Engineer: The target is a DUF192 domain-containing protein from the Parcubacteria group.

Target sequence: MRGGNPTASSNLALSAQMKRLGFGIFVVIAGVATFSFYRTGLVRQPATGEFGGVSLRVEYATTEAEQERGLAGRNNIPGDYGMLFVFPSDGLYGFWMKDMLVPIDIFWLNAQGQVVSIASHVATSSYPNVFYPAVPARYVLETASGFAEAYSIATGTLLLLKIPPGVSK

Starting minibinder: MEEELEDLLKVAKQMRENVIKYYKKQGKDPEELEKKFNEELKKIENEEDKKKAVQKMFRIREQFNKDLGQPVMIVRGFRLPK

Modelled complex:
């Protein structure tokens, strides 16, 4: 209910209250958590984005281990789901279908979250072919096959994320 | 394994073509790059030569990644043979 109401605007009053003993414990949960949690209150559910005018559940692949596996081994990719690969720098990131069980669409995104290249209907039988973007990218989004066609995704389409991914390198 | 190495050779050949393509897009002459790649491919007479050629082609790519200013990398389980 109060997720959007930042009580942090009363910082001096909160600081004075937090100096009290036992009351400080409960105020710390409510007060300090309010300061931190209004920014993070949206984090404890699956990450979400808007892509092509539709809501998309987003799973981040930010570590080497997550990126190495990607969606490999999955028998099903829901139509409202995407995996977002997050890289520390712009690059020409090639993707392939090693160990993939279902086809996908691949979207290369620049640092602003705009689509710069698309590989659609990528078949598992394309392995070991590698799909490269036409220009450097910072992110890659993988979705169920047919997403680009279903929602008219084109170069320039923006992926909007409610909670930006962290890069831990 | 012979099957994995054969896949890596296909990847190296595709990487070669993409690096040359991007080098040309930057207005650079790919002649030296093409020559280096082709020389490694010509040396392959057995499985051990194939392994060495793959390794060397990816080292050649690293030199040209510096020239491109943007790395050419493969994501999802790519590993060079030791």
């Amino acid at each position: 209910m109060r997720g959007g109401n930042p009580t942090a605007s009363s910082n001096l009053a909160l600081s004075a209250q937090m100096k009290r003993l036992g009351f400080g414990i409960f105020v710390v949960i409510a007060g300090v958590a309010t300061f931190s949690f209004y920014r993070t209150g949206l984090v404890r559910q699956p990450a979400t984005g808007e892509f092509g005018g539709v809501s998309l559940r987003v799973e981040y692949a930010t570590t080497e281990a997550e990126q190495e596996r990607g969606l490999a081994g999955r028998n099903n990719i829901p139509g409202d789901y995407g995996m977002l690969f997050v890289f520390p720098s712009d690059g020409l990131y090639g993707f392939w279908m090693k160990d993939m069980l279902v086809p996908i669409d691949i979207f290369w995104l620049n640092a602003q979250g705009q689509v710069v290249s698309i590989a659609s209907h990528v078949a598992t039988s394309s392995y070991p072919n590698v799909f490269y973007p036409a220009v450097p990218a910072r992110y890659v989004l993988e979705t169920a096959s047919g997403f680009a066609e279903a929602y008219s995704i084109a170069t320039g389409t923006l992926l909007l994320l409610k909670i930006p991914p962290g890069v831990s390198k | 394994m012979e099957e994995e190495l054969e896949d890596l050779l296909k990847v190296a050949k595709q990487m070669r073509e993409n690096v040359i393509k991007y080098y040309k897009k930057q207005g650079k002459d790919p002649e030296e790059l093409e020559k280096k790649f082709n020389e490694e491919l010509k040396k392959i007479e057995n499985e051990e030569d194939k392994k060495k050629a793959v390794q060397k082609m990816f080292r050649i790519r690293e030199q040209f990644n510096k020239d491109l200013g943007q790395p050419v990398m493969i994501v999802r389980g790519f590993r060079l043979p030791k």

Analyst: Every structure and outcome here is a model's prediction, not a laboratory measurement.

Engineer: What happens with lysine in place of the binder's Pro71, serine in place of Val72 and histidine in place of Arg79? Pro71 touches the target's Gly91 and pairs backbones with Leu92, Val72 packs against Leu92, and Arg79 forms a salt bridge with Glu68.

Analyst: Predicted affinity is much lower, and the model finds no reliable pose. The changes may disrupt both ends of the binding segment, but their effects can't be separated.

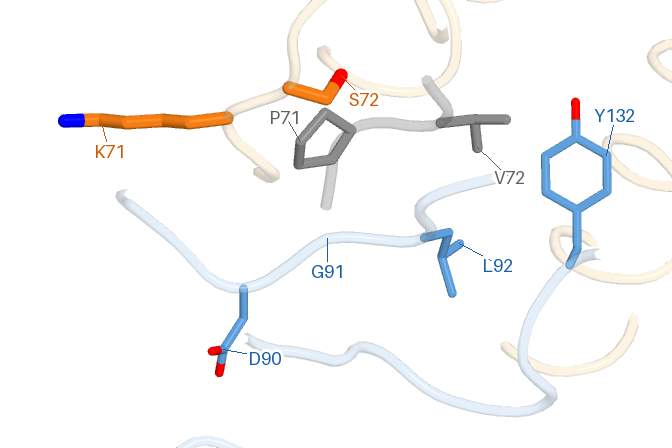
Lys71 and Ser72, overlaid on the earlier pose near the target's Asp90, Gly91, Leu92 and Tyr132, with old side chains gray, new ones orange and target residues blue. Only one of the repeated predictions is pictured each time, with dashes for its possible hydrogen bonds; the text follows the consensus of the predictions, so the two can differ.

Engineer: What about tyrosine in place of Asn18, which rests against the target's Tyr132 from the first helix?

Analyst: This variant is more likely to bind, by the model, and becomes the baseline. Tyr18 keeps that contact, reaches the target's Leu92 and hydrogen-bonds to the backbone of Pro133. Its ring probably covers hydrophobic surface that asparagine is too short to span.

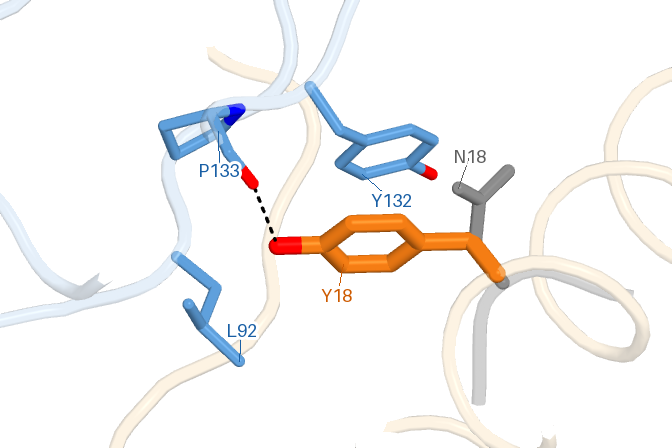
Tyrosine in place of Asn18, with the target's Leu92, Tyr132 and Pro133.

Engineer: And phenylalanine in place of Gln14, which hydrogen-bonds to the target's Asn129 and the backbone of Val130?

Analyst: Predicted affinity falls sharply, with no dependable pose. Phenylalanine's side chain can make neither bond, and may be too bulky here.

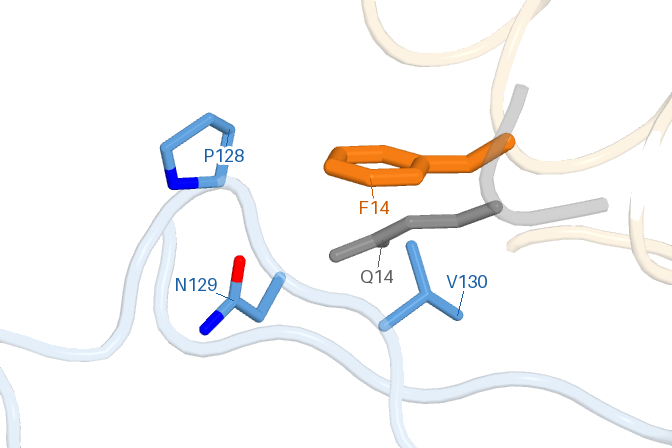
Phenylalanine in place of Gln14, with the target's Pro128, Asn129 and Val130.

Engineer: Suppose isoleucine goes in place of Met15, which only grazes the target's Tyr132.

Analyst: By the model, binding is less likely. Isoleucine grazes the same residue, so the contacts don't explain the drop.

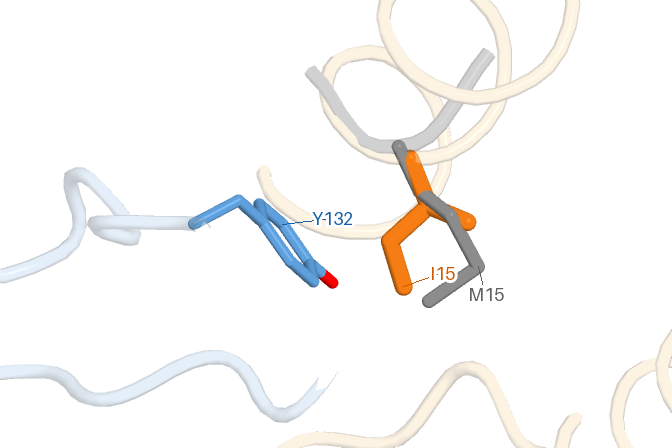
Isoleucine in place of Met15, beside the target's Tyr132.

Engineer: How about alanine in place of Gly77, whose backbone hydrogen-bonds to the target's Glu68 and Lys98?

Analyst: Predicted affinity is about the same, so glycine stays. Ala77 loses both bonds but touches the target's Trp96, which may compensate.

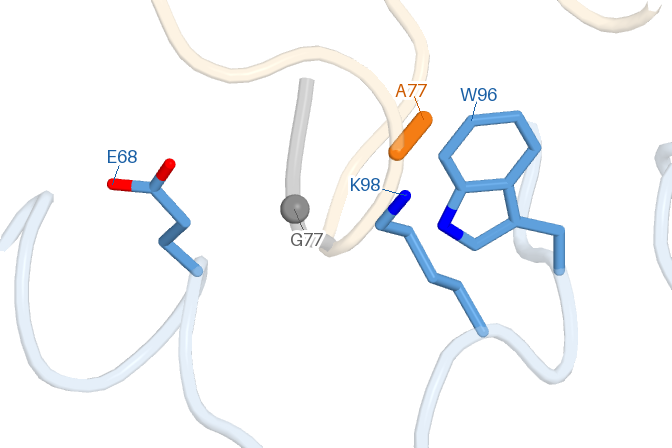
Alanine in place of Gly77, with the target's Glu68, Trp96 and Lys98.

Engineer: The binder's Gln70 brushes the target's Asp90, Gly91, Leu92 and Pro136. What does threonine in its place do?

Analyst: It raises predicted affinity and joins the baseline. Thr70 sits against Gly91, Leu92 and Pro136, suggesting that a short, branched side chain suits this spot better than flexible glutamine.

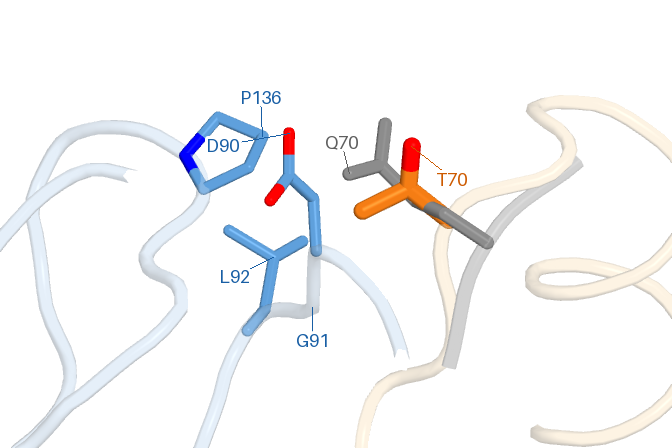
Threonine in place of Gln70, with the target's Asp90, Gly91, Leu92 and Pro136.

Engineer: What about phenylalanine in place of Val11, which nestles against the target's Trp96, Pro128 and Val130?

Analyst: The model makes this variant far less likely to bind. Phe11 keeps those partners and adds Tyr127, but the binder's Gly77 loses its bond to the target's Lys98. The ring may shift the binder out of a fit that suits valine.

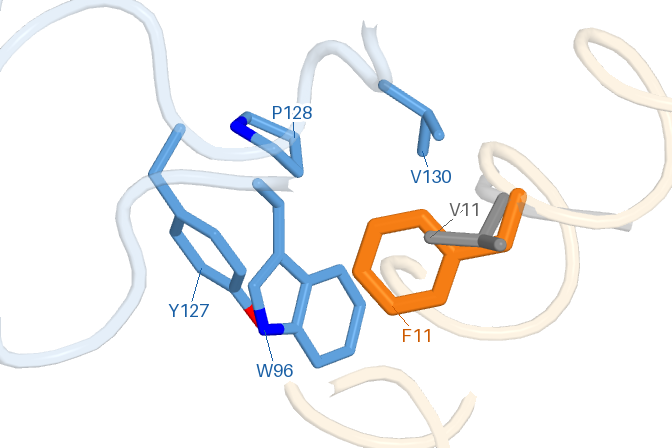
Phenylalanine in place of Val11, with the old binder overlaid on the new pose beside the target's Trp96, Tyr127, Pro128 and Val130.

Engineer: And lysine in place of Asp7, which hydrogen-bonds to the target's Tyr127 and touches Pro128?

Analyst: Predicted affinity holds roughly level, and the baseline stands. Lys7 touches both residues without the hydrogen bond, so neither that bond nor the negative charge seems essential.

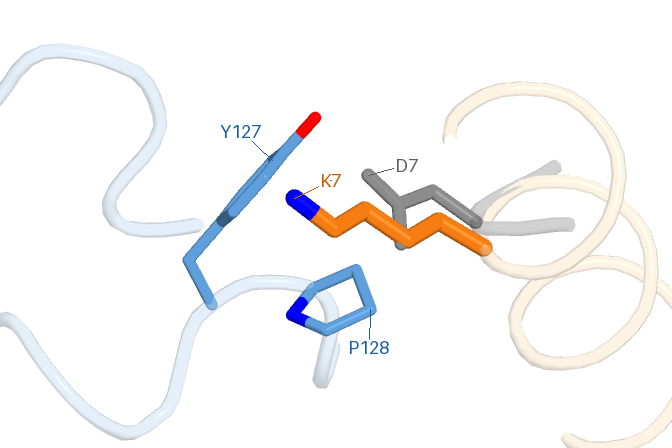
Lysine in place of Asp7, with the target's Tyr127 and Pro128.

Engineer: With Thr70 now present, how does isoleucine in place of Met15 fare? Methionine still only skims the target's Tyr132.

Analyst: Predicted affinity is much lower. Ile15 skims it too, while the binder's Gln14 stops packing against the target's Val130 and Val72 gains contact with Tyr132. Isoleucine's branching near the backbone may unsettle the helix.

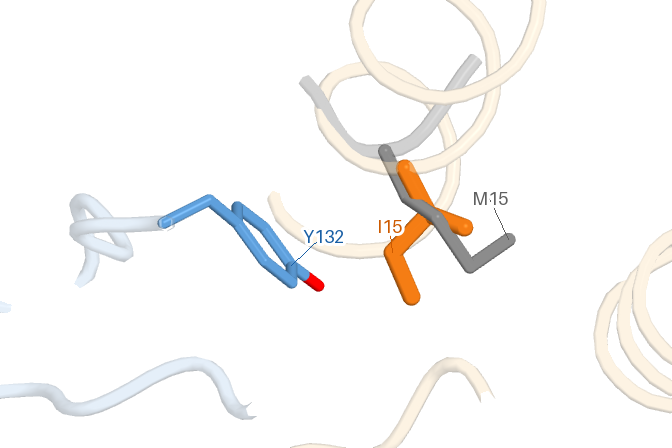
Isoleucine in place of Met15 in the Thr70 baseline, beside the target's Tyr132.

Engineer: Take valine in place of Lys10, tyrosine in place of Gln14 and tyrosine in place of Phe64. Lys10 touches the target's Pro128, Gln14 bonds to Asn129 and Val130, and Phe64 has no consistent partner.

Analyst: Binding is much less likely, by the model, and no trustworthy pose emerges. A ring at position 14 is a suspect, given the phenylalanine result, but the other changes could contribute.

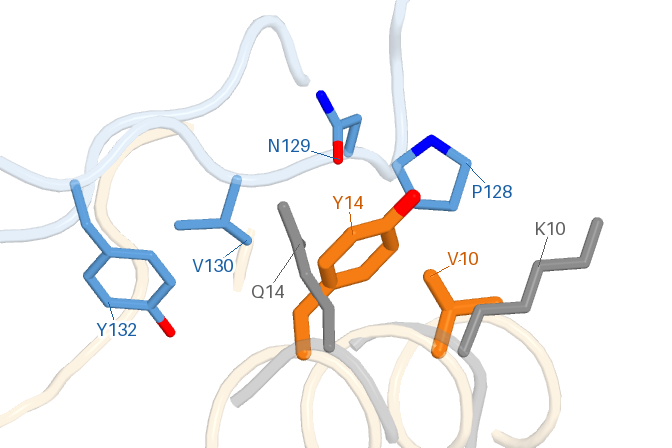
Tyr14 and Val10, overlaid on the earlier pose near the target's Pro128, Asn129, Val130 and Tyr132.

Engineer: What of glutamate in place of Tyr22, which leans on the target's Leu92?

Analyst: Predicted affinity drops steeply. Glu22 still reaches Leu92, but holding a charge against a hydrophobic side chain is probably costly.

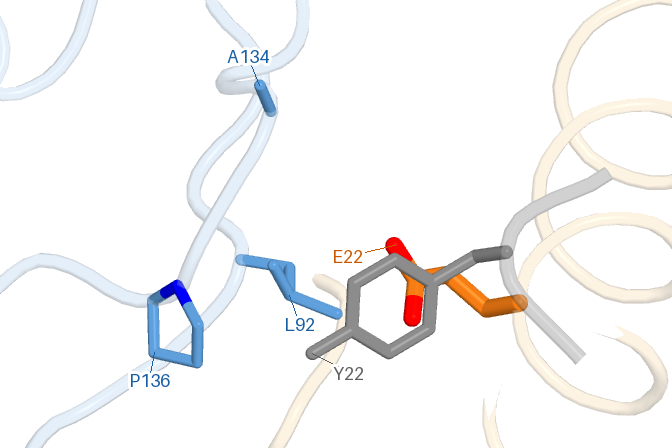
Glutamate in place of Tyr22, with the target's Leu92, Ala134 and Pro136.

Engineer: Consider methionine in place of Val11, phenylalanine in place of Met15 and tryptophan in place of Val72. Val11 meets the target's Trp96, Pro128 and Val130, Met15 grazes Tyr132, and Val72 touches Leu92.

Analyst: This combination has lower predicted affinity. Trp72 adds packing and a hydrogen bond with Tyr132, and Phe15 only grazes it. Met11 loses Pro128, and the binder's Gly77 loses Lys98. The added bulk may crowd the interface, though no single change can be blamed.

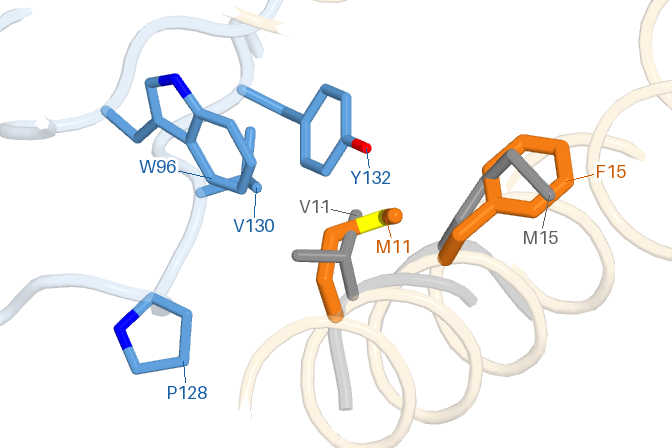
Met11 and Phe15, with the target's Trp96, Pro128, Val130 and Tyr132.

Engineer: What about methionine in place of the binder's Tyr22, phenylalanine in place of Leu68 and valine in place of Thr70? Tyr22 touches the target's Leu92, Leu68 has no regular partner, and Thr70 meets Gly91, Leu92 and Pro136.

Analyst: Predicted affinity is higher, and all three enter the baseline. Met22 keeps Leu92, Phe68 makes no lasting target contact, and Val70 only brushes Asp90, Leu92 and Pro136. These contacts don't account for the gain or show which change helps.

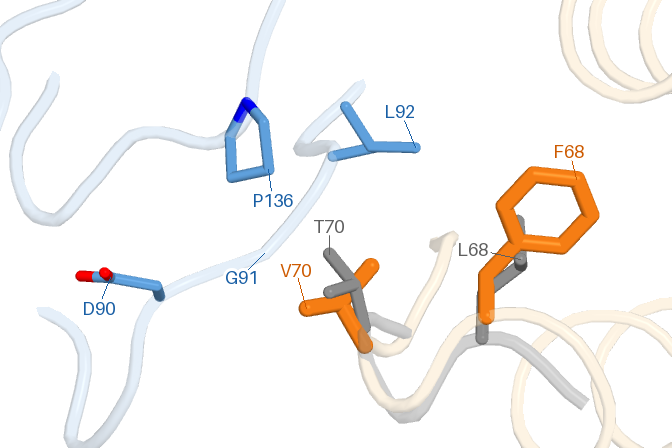
Val70 and Phe68, with the target's Asp90, Gly91, Leu92 and Pro136.

Engineer: And phenylalanine in place of Met57, in the third helix, which has no stable contact with the target?

Analyst: The variant is less likely to bind, by the model. Phe57 has none either, but the binder's Glu4 loses a salt bridge to the target's Lys98. Altered packing within the binder may be responsible.

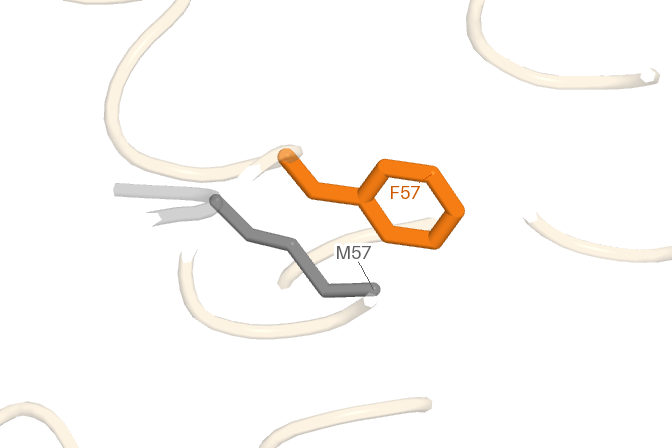
Phenylalanine in place of Met57, with no target residue close enough to draw.

Engineer: How about glutamate in place of Met15, lysine in place of Arg16 and lysine in place of Gly77? Met15 grazes the target's Tyr132, Arg16 has no settled partner, and Gly77 bonds to Glu68 and Lys98.

Analyst: Predicted affinity goes down. Glu15 gains a hydrogen bond to Tyr132, while Lys77 touches Glu68 but loses both backbone bonds. The binder's Arg76 also loses its backbone bond to the target's Gln67, and Arg79 its salt bridge. Alanine is tolerated at 77, so this wider loop disturbance may matter more, though the changes aren't isolated.

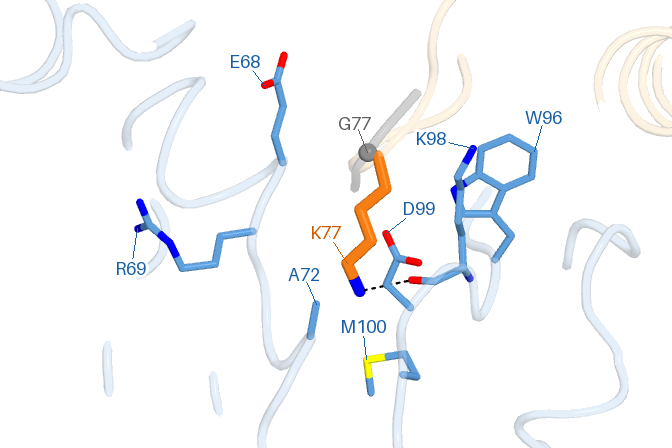
Lysine in place of Gly77, with target residues including Glu68, Trp96 and Lys98.

Engineer: Which design comes out best overall?

Analyst: The one carrying Tyr18, Met22, Phe68 and Val70. Its predicted affinity is much higher than the starting design's, and the model is confident in its interface.

Final sequence: MEEELEDLLKVAKQMREYVIKMYKKQGKDPEELEKKFNEELKKIENEEDKKKAVQKMFRIREQFNKDFGVPVMIVRGFRLPK

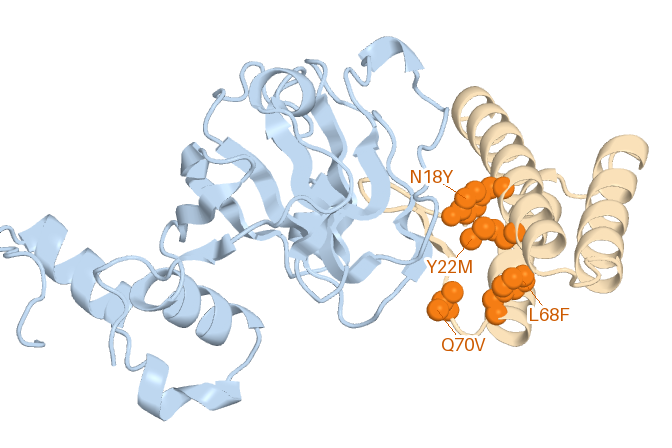
The final complex, with the target pale blue, the binder pale orange and side chains that differ from the start as orange spheres.

Engineer: So what does this target want from a binder?

Analyst: The predictions favor an extended segment, binder residues 71 to 75, pairing backbones with the target's Leu92 and Gly94. Its side chains are hydrophobic: Met73 lies on the target's Tyr93, Ile74 on Trp96 and Val130, and Val75 among Phe85, Phe87, Tyr93 and Phe95. Beyond it, the binder's Arg76 and Arg79 form salt bridges with the target's Glu142 and Glu68. These roles rest on modelled contacts, since none of those residues is changed alone.

On the binder's first helix, the predictions favor compact valine at 11, hydrogen-bonding glutamine at 14, methionine at 15, tyrosine at 18 and an uncharged, largely hydrophobic residue at 22. A short, branched side chain suits position 70, while 7 tolerates either charge and 77 accepts alanine. They disfavor aromatic rings at 11, 14 and 57, isoleucine at 15, and a negative charge at 22 against the target's Leu92.